# Nanobody variants against tick janus-B

The target was sex-regulated protein janus-B from Ixodidae.

Target sequence: MSECSSLESIPEVKLDNGRFKYVLIKVHDKSDPDRTKLLVRGSASATYHADIYEREMSKIESNAELETECLGGGRIIHNPDCGEIKVFGYSQGYGQADHSKAVEILKRNFPEYTSITWSNEGY

Starting nanobody, numbered sequentially rather than by an antibody scheme: EVQLVESGGGLVQPGRSLTLSCAASGFTISGKFMGWYRQAPGKQRELVAAIGDGWIKYADSVKGRFTISRDNAKNSIYLQMNSLRPEDTALYYCAAGNDEDDSLYWGQGTQVTVSS

Nothing was measured in the laboratory: every structure and every effect on binding is a computed prediction.

## The CDR loops

Relative to the starting design, which served as the first reference, the D102L variant probably bound worse. The mutation replaced an acidic side chain in the binder's CDR3 with a somewhat larger, hydrophobic one. Neither design could be placed reliably on the target, so no contact explained the difference, and Asp102 was kept.

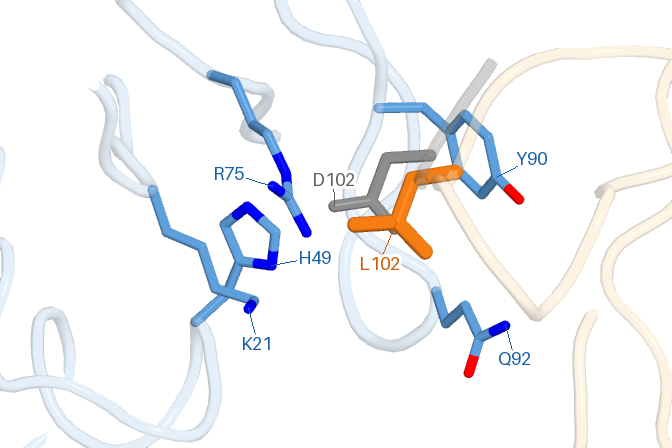
D102L near target Lys21, Arg75 and Tyr90, with the old side chain in gray, the new one in orange and target residues in blue. The close-ups each come from a single predicted structure, whose polar contacts are dashed; a bond that most other predictions lack is treated as absent in the text.

The double mutation F33K and D101S amounted to a predicted setback. It exchanged an aromatic ring in CDR1 for a positive charge and removed a negative charge from CDR3. The binding geometry was uncertain both before and after, and the loss could not be assigned to either mutation. Neither was retained.

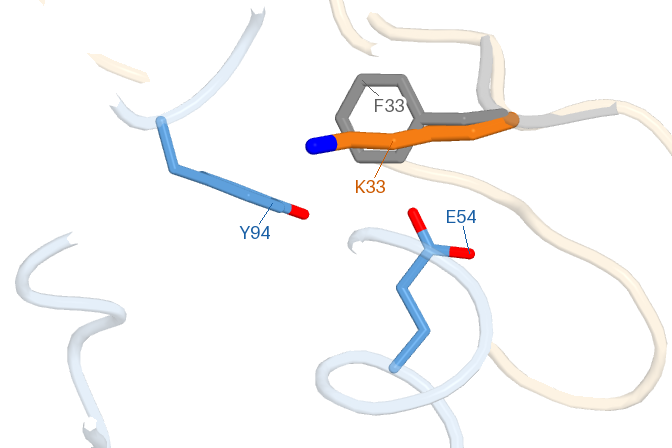
F33K near target Glu54 and Tyr94, with the old binder laid onto the new pose.

Binding with K57R was predicted to worsen. This CDR2 mutation kept the positive charge but replaced a compact amino group with a broad, flat guanidinium group. With no dependable model of either complex, the cause remained open, and the binder kept Lys57.

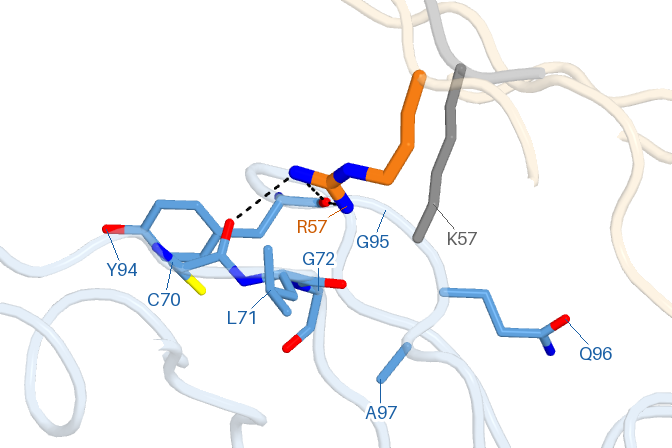
K57R beside target Leu71, Tyr94, Gly95 and Gln96.

Due to D99E, the modelled interaction was reinforced, and the binder now took up a well-defined position on the target. Glutamate carries the same charge as aspartate but reaches one methylene group farther. The new Glu99 in CDR3 only grazed target Tyr90 and Gln92, so its direct contacts did not account for the gain; an effect on the shape of the loop was one possibility. This variant became the reference.

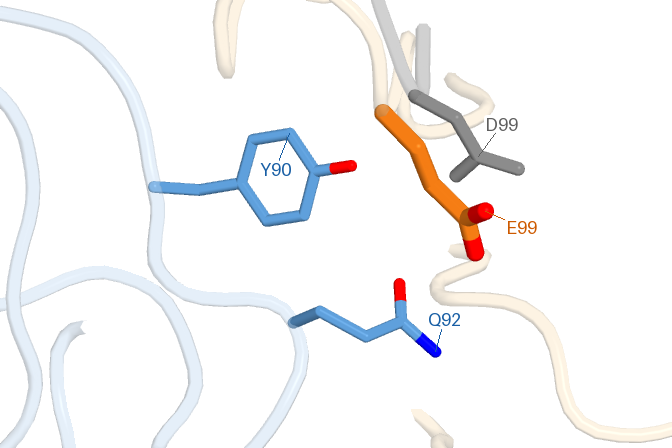
D99E beside target Tyr90 and Gln92.

## Position 102 of CDR3

With D102R in place, the target was predicted to be engaged far less well than by the reference. Binder Asp102 had formed salt bridges with target Lys21 and Arg75, rested against Arg75 and Tyr90, and shared a backbone-to-backbone hydrogen bond with Tyr90. The arginine variant had no reliable placement. A long, positive side chain beside these basic residues plausibly brought both repulsion and crowding, and it was discarded.

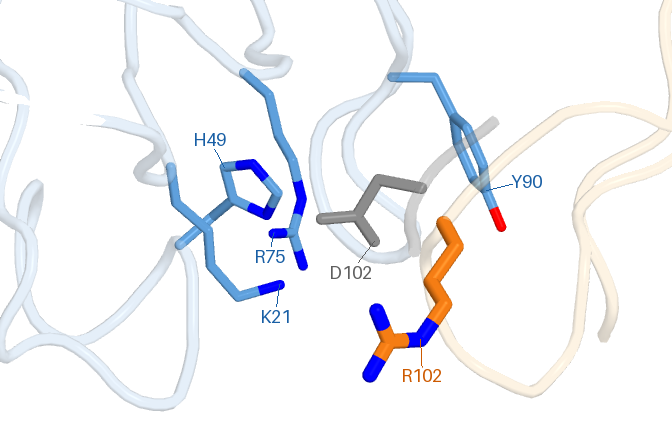
D102R near target Lys21, His49, Arg75 and Tyr90, with the variant laid onto the earlier design's pose.

Compared with the reference, D102Y probably bound far worse. Tyrosine could not reproduce the salt bridges to target Lys21 and Arg75, and the complex again became ill-defined. Since tyrosine is neutral, charge repulsion could not explain this loss, which left its bulk or the missing acid as likely causes. The reference was unchanged.

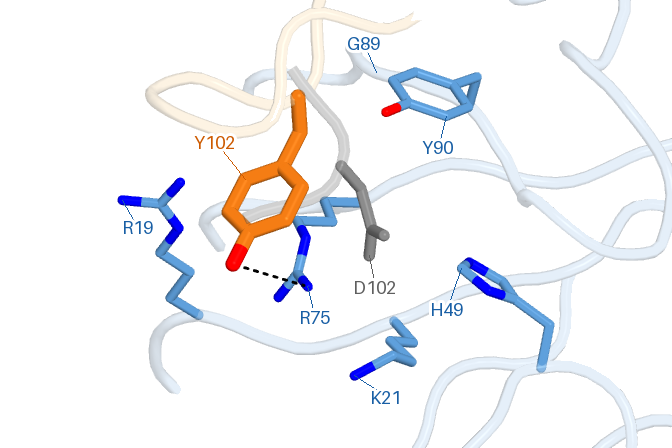
D102Y among target Arg19, Lys21, His49, Arg75 and Tyr90.

The prediction for D102G was an improvement. Glycine gave up the aspartate's salt bridges and only brushed target Arg75, Phe88, Gly89 and Tyr90. Elsewhere, however, binder Trp55 gained a hydrogen bond to the backbone of target Gln92, and the backbone of binder Asp101 gained one to target Arg19. The acid was therefore dispensable. Taken with leucine, arginine and tyrosine, the result suggested a cramped site where a small, flexible residue let the binder settle more favorably. D102G joined D99E in the reference.

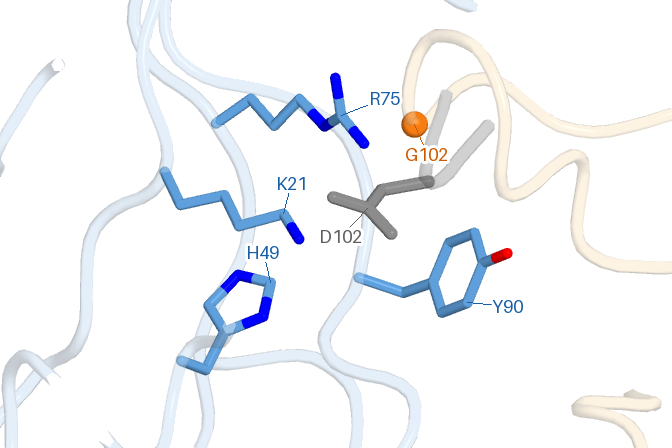
D102G beside target Lys21, His49, Arg75 and Tyr90.

## CDR1 and CDR3 along the target's loop

Predicted binding with F33N worsened sharply. In the reference, the ring of binder Phe33 lay against target Tyr90 and Gly95, while its backbone hydrogen-bonded to target Gln92. Glycine leaves the main chain exposed, offering a surface that a flat ring can cover. The small, polar asparagine presumably could not do so; the variant had no settled position and was dropped.

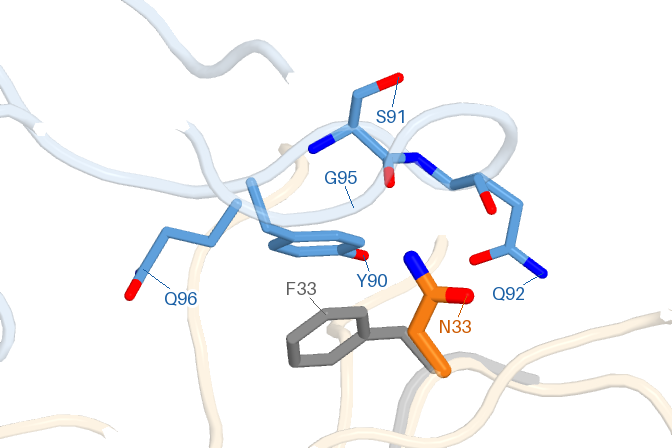
F33N near target Tyr90, Gln92 and Gly95, with the variant laid onto the earlier design's pose.

F33I severely undermined the computed interaction. Isoleucine preserved the hydrophobic character of binder Phe33, yet no trustworthy binding geometry remained. It branches close to the backbone and has no flat face, so packing against target Tyr90 and Gly95 appeared to depend on shape as well as hydrophobicity. The phenylalanine stayed.

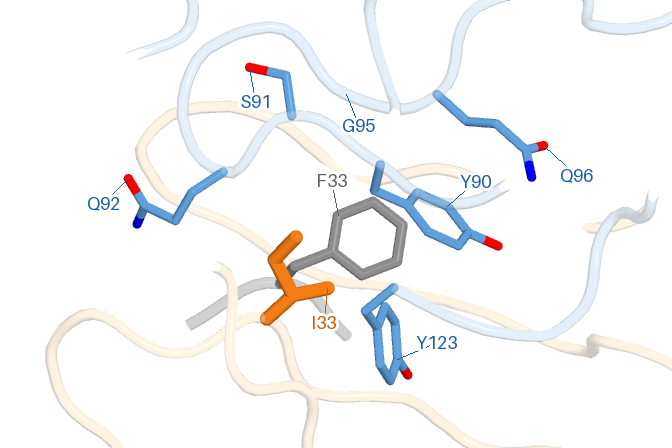
F33I beside target Tyr90, Gln92, Gly95 and Tyr123.

With K32I in place, the binder was expected to engage the target less well than the reference did. Binder Lys32 made only glancing contact with target Gln92, and isoleucine did the same. The contacts thus offered no explanation for the loss, and the mutation was not carried forward.

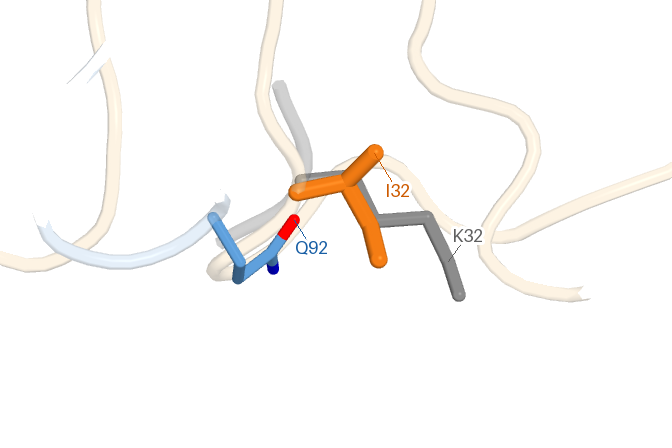
K32I beside target Gln92.

Relative to the reference, D101F probably bound far worse. The backbone of binder Asp101 had hydrogen-bonded to target Arg19 and Arg75, whereas that of Phe101 kept only the bond to Arg19. In CDR2, binder Lys57 also lost its hydrogen bond to the backbone of target Tyr94. A side chain can matter even when the backbone makes the contacts: the ring may have shifted the loop, and it removed a negative charge suited to the nearby arginines. The aspartate was retained.

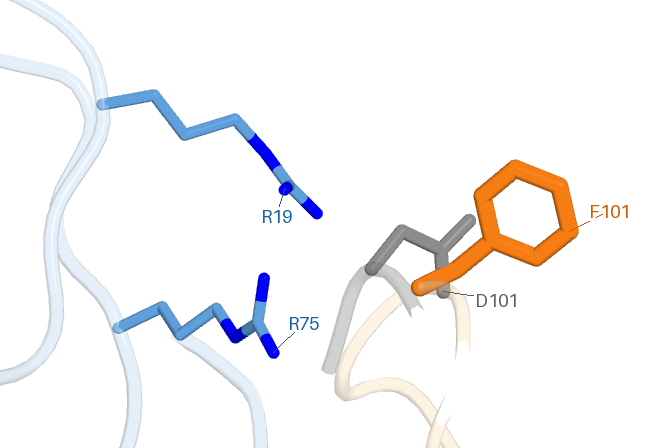
D101F beside target Arg19 and Arg75.

For F33L, the computed result was a large setback. Leucine branches farther from the backbone than isoleucine, but it too left the binder without a credible placement. The position of the branch was therefore unlikely to be the whole problem. More probably, the surface formed by target Tyr90 and Gly95 favored an aromatic ring, which the reference kept.

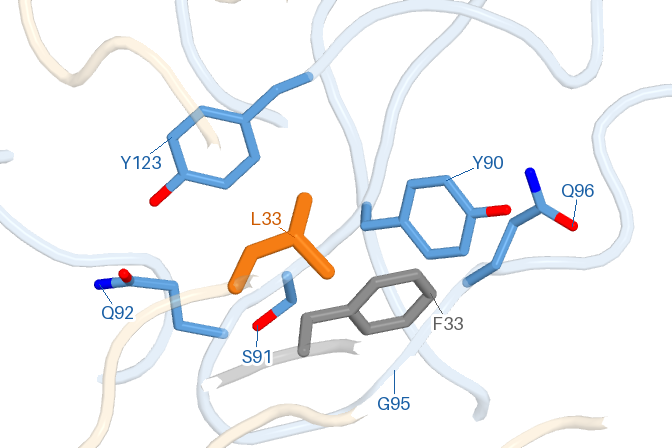
F33L beside target Tyr90, Gln92, Gly95 and Tyr123.

Binding with G102F and S103W together was predicted to worsen greatly. Binder Gly102 had lightly touched target Arg75 and Phe88 through Tyr90, and binder Ser103 had just reached Tyr90. With large rings at both positions, the complex could not be modelled with confidence. This agreed with limited room at position 102, although the tryptophan's share could not be separated. Both mutations were dropped.

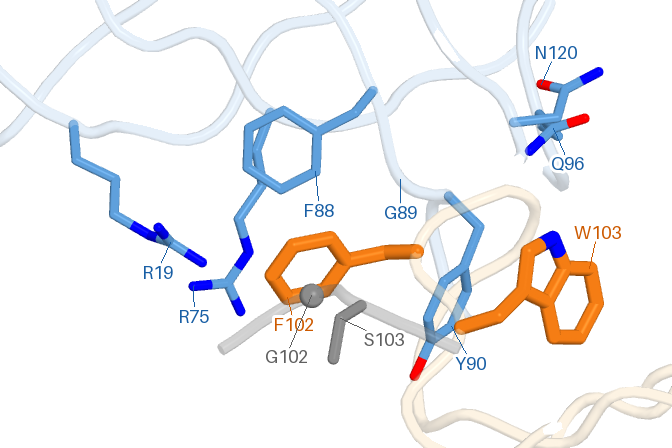
G102F and S103W near target Arg75, Phe88, Gly89 and Tyr90, with the variant laid onto the earlier design's pose.

Owing to E99M, the predicted interaction was badly undermined. Binder Glu99 was more closely involved in the current reference than when first introduced: its backbone hydrogen-bonded to target Arg75 and Tyr90, and its side chain both hydrogen-bonded to Tyr90 and lay against it. Methionine has a similar reach but no carboxylate, and its variant could not be positioned reliably. Length alone seemed insufficient, and the glutamate remained.

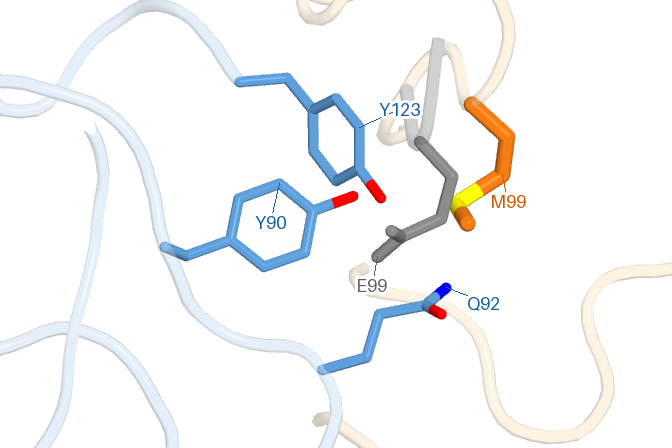
E99M beside target Tyr90, Gln92 and Tyr123.

With F33E in place, modelled engagement of the target fell far below that of the reference. A flexible, charged side chain replaced the ring that had covered target Tyr90 and Gly95, and no clear binding mode survived. Burying a carboxylate without a partner is costly, which may have compounded the lost packing. The mutation was rejected.

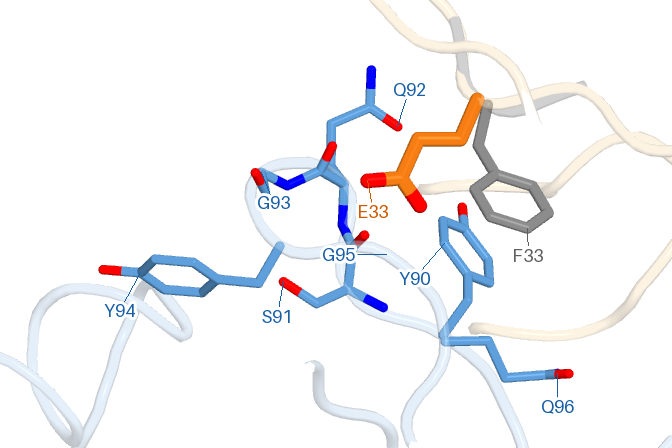
F33E near target Tyr90 through Gln96, with the variant laid onto the earlier design's pose.

## CDR2 and its neighboring loops

Against the reference, the variant combining K57Y and D101W probably bound far worse. Binder Lys57 had donated hydrogen bonds to the backbone of target Tyr94 and Gln96, while the backbone of binder Asp101 had bonded to target Arg19 and Arg75. The variant's placement was uncertain, and it was set aside. Bulky rings may have suited neither polar site, but given the result for D101F, the tryptophan alone might have caused the loss.

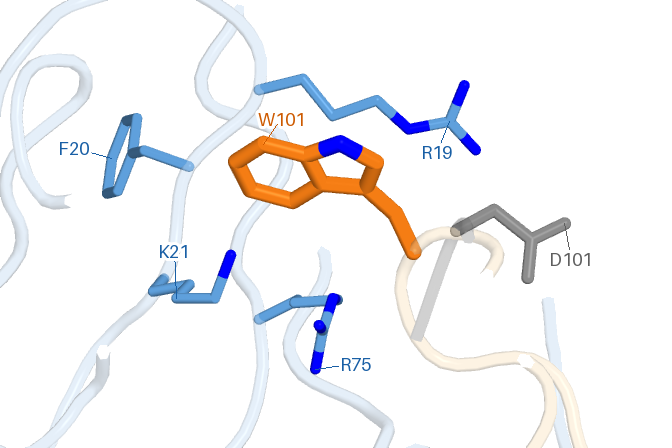
D101W beside target Arg19, Phe20, Lys21 and Arg75.

Together, F33Y and E100D amounted to a predicted improvement. Binder Tyr33 preserved the phenylalanine's packing against target Tyr90 and Gly95 and its backbone hydrogen bond to Gln92. Binder Asp100, like the glutamate before it, scarcely met target Arg75. These unchanged contacts did not explain the gain, and neither mutation could be credited alone, though the result fitted a preference for an aromatic ring at position 33. Both entered the reference.

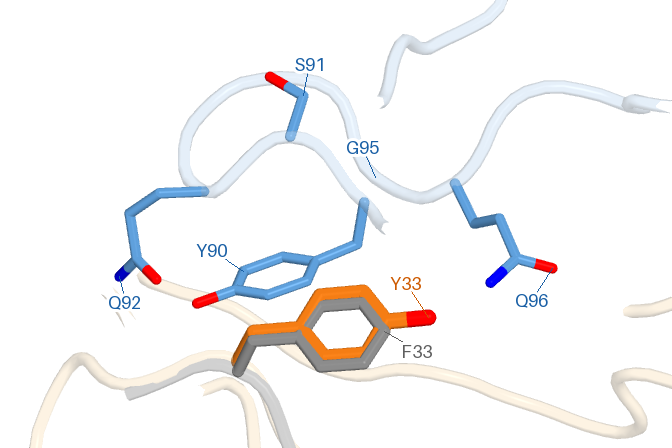
F33Y beside target Tyr90, Gln92 and Gly95.

Computed binding with Y33S and W55L worsened markedly. Binder Trp55 had lain against target Gly93 and Gly95 and hydrogen-bonded to the backbone of Gln92 and Gly93, on the same loop that binder Tyr33 covered. Serine offers little packing surface, and leucine lacks both the flat face and the NH donor of an indole. The variant had no dependable placement and was discarded, with each mutation's contribution unresolved.

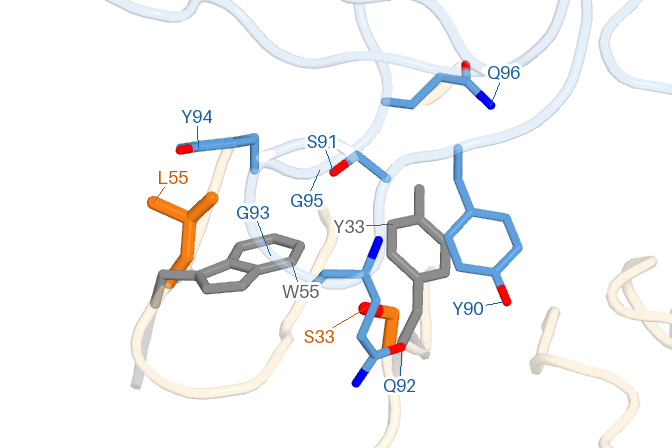
Y33S and W55L near target Tyr90, Gln92, Gly93 and Gly95, with the variant laid onto the earlier design's pose.

Due to N98S, the modelled interaction was weakened. Binder Ser98 kept the backbone hydrogen bond that Asn98 had made to target Tyr90, and the differences appeared in the framework instead. Binder Gln44 gained a hydrogen bond to the backbone of target Trp118, but binder Arg45 lost its salt bridge with target Glu121. The shorter side chain may have altered how the whole domain sat, making an unfavorable exchange. The asparagine was kept.

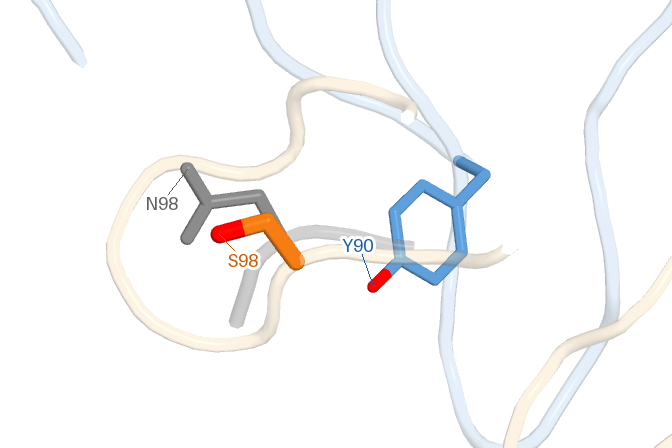
N98S beside target Tyr90.

## The interface as a whole

The best design overall carried F33Y, D99E, E100D and D102G. It was predicted to bind far better than the starting design, and its interface was modelled with confidence.

Final sequence: EVQLVESGGGLVQPGRSLTLSCAASGFTISGKYMGWYRQAPGKQRELVAAIGDGWIKYADSVKGRFTISRDNAKNSIYLQMNSLRPEDTALYYCAAGNEDDGSLYWGQGTQVTVSS

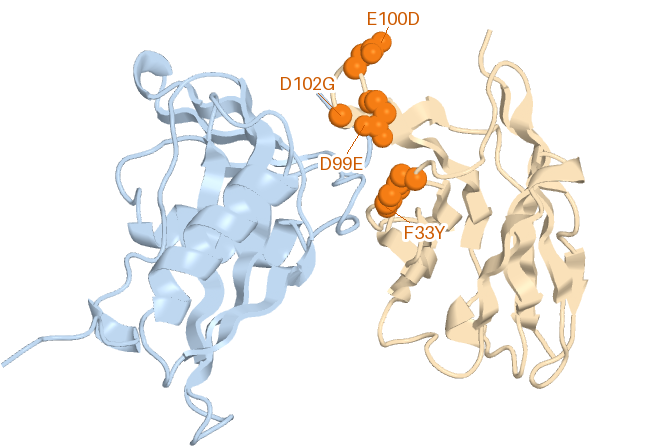
The final complex, with the target in pale blue, the binder in pale orange and the side chains that differ from the start as orange spheres.

The predictions favored flat aromatic side chains against the target loop from Tyr90 to Gly95. Binder position 33 was best served by tyrosine or phenylalanine, covering target Tyr90 and Gly95. Binder Trp55 added packing and hydrogen bonding along the same loop, although it was never varied alone. Binder Leu104 also rested on target Tyr90, and the backbone of binder Gly31 bonded to target Gln92.

Around these rings, the models favored polar residues. In the binder's CDR3, these were asparagine at 98, glutamate at 99 to hydrogen-bond with target Tyr90, and aspartate at 101 near target Arg19, followed by glycine at 102. In CDR2, Lys57 reached the backbone of target Leu71 and Gln96 in the final complex. The framework, which was not varied, extended the interface: binder Tyr37 met target Gln96 and Asn120, binder Gln44 lay against target Trp118, and binder Arg45 paired with target Glu121.

The predictions disfavored non-aromatic residues at binder position 33, methionine at 99, and bulky side chains at 101 or 102. At position 102, they preferred having no side chain even to an aspartate that formed salt bridges.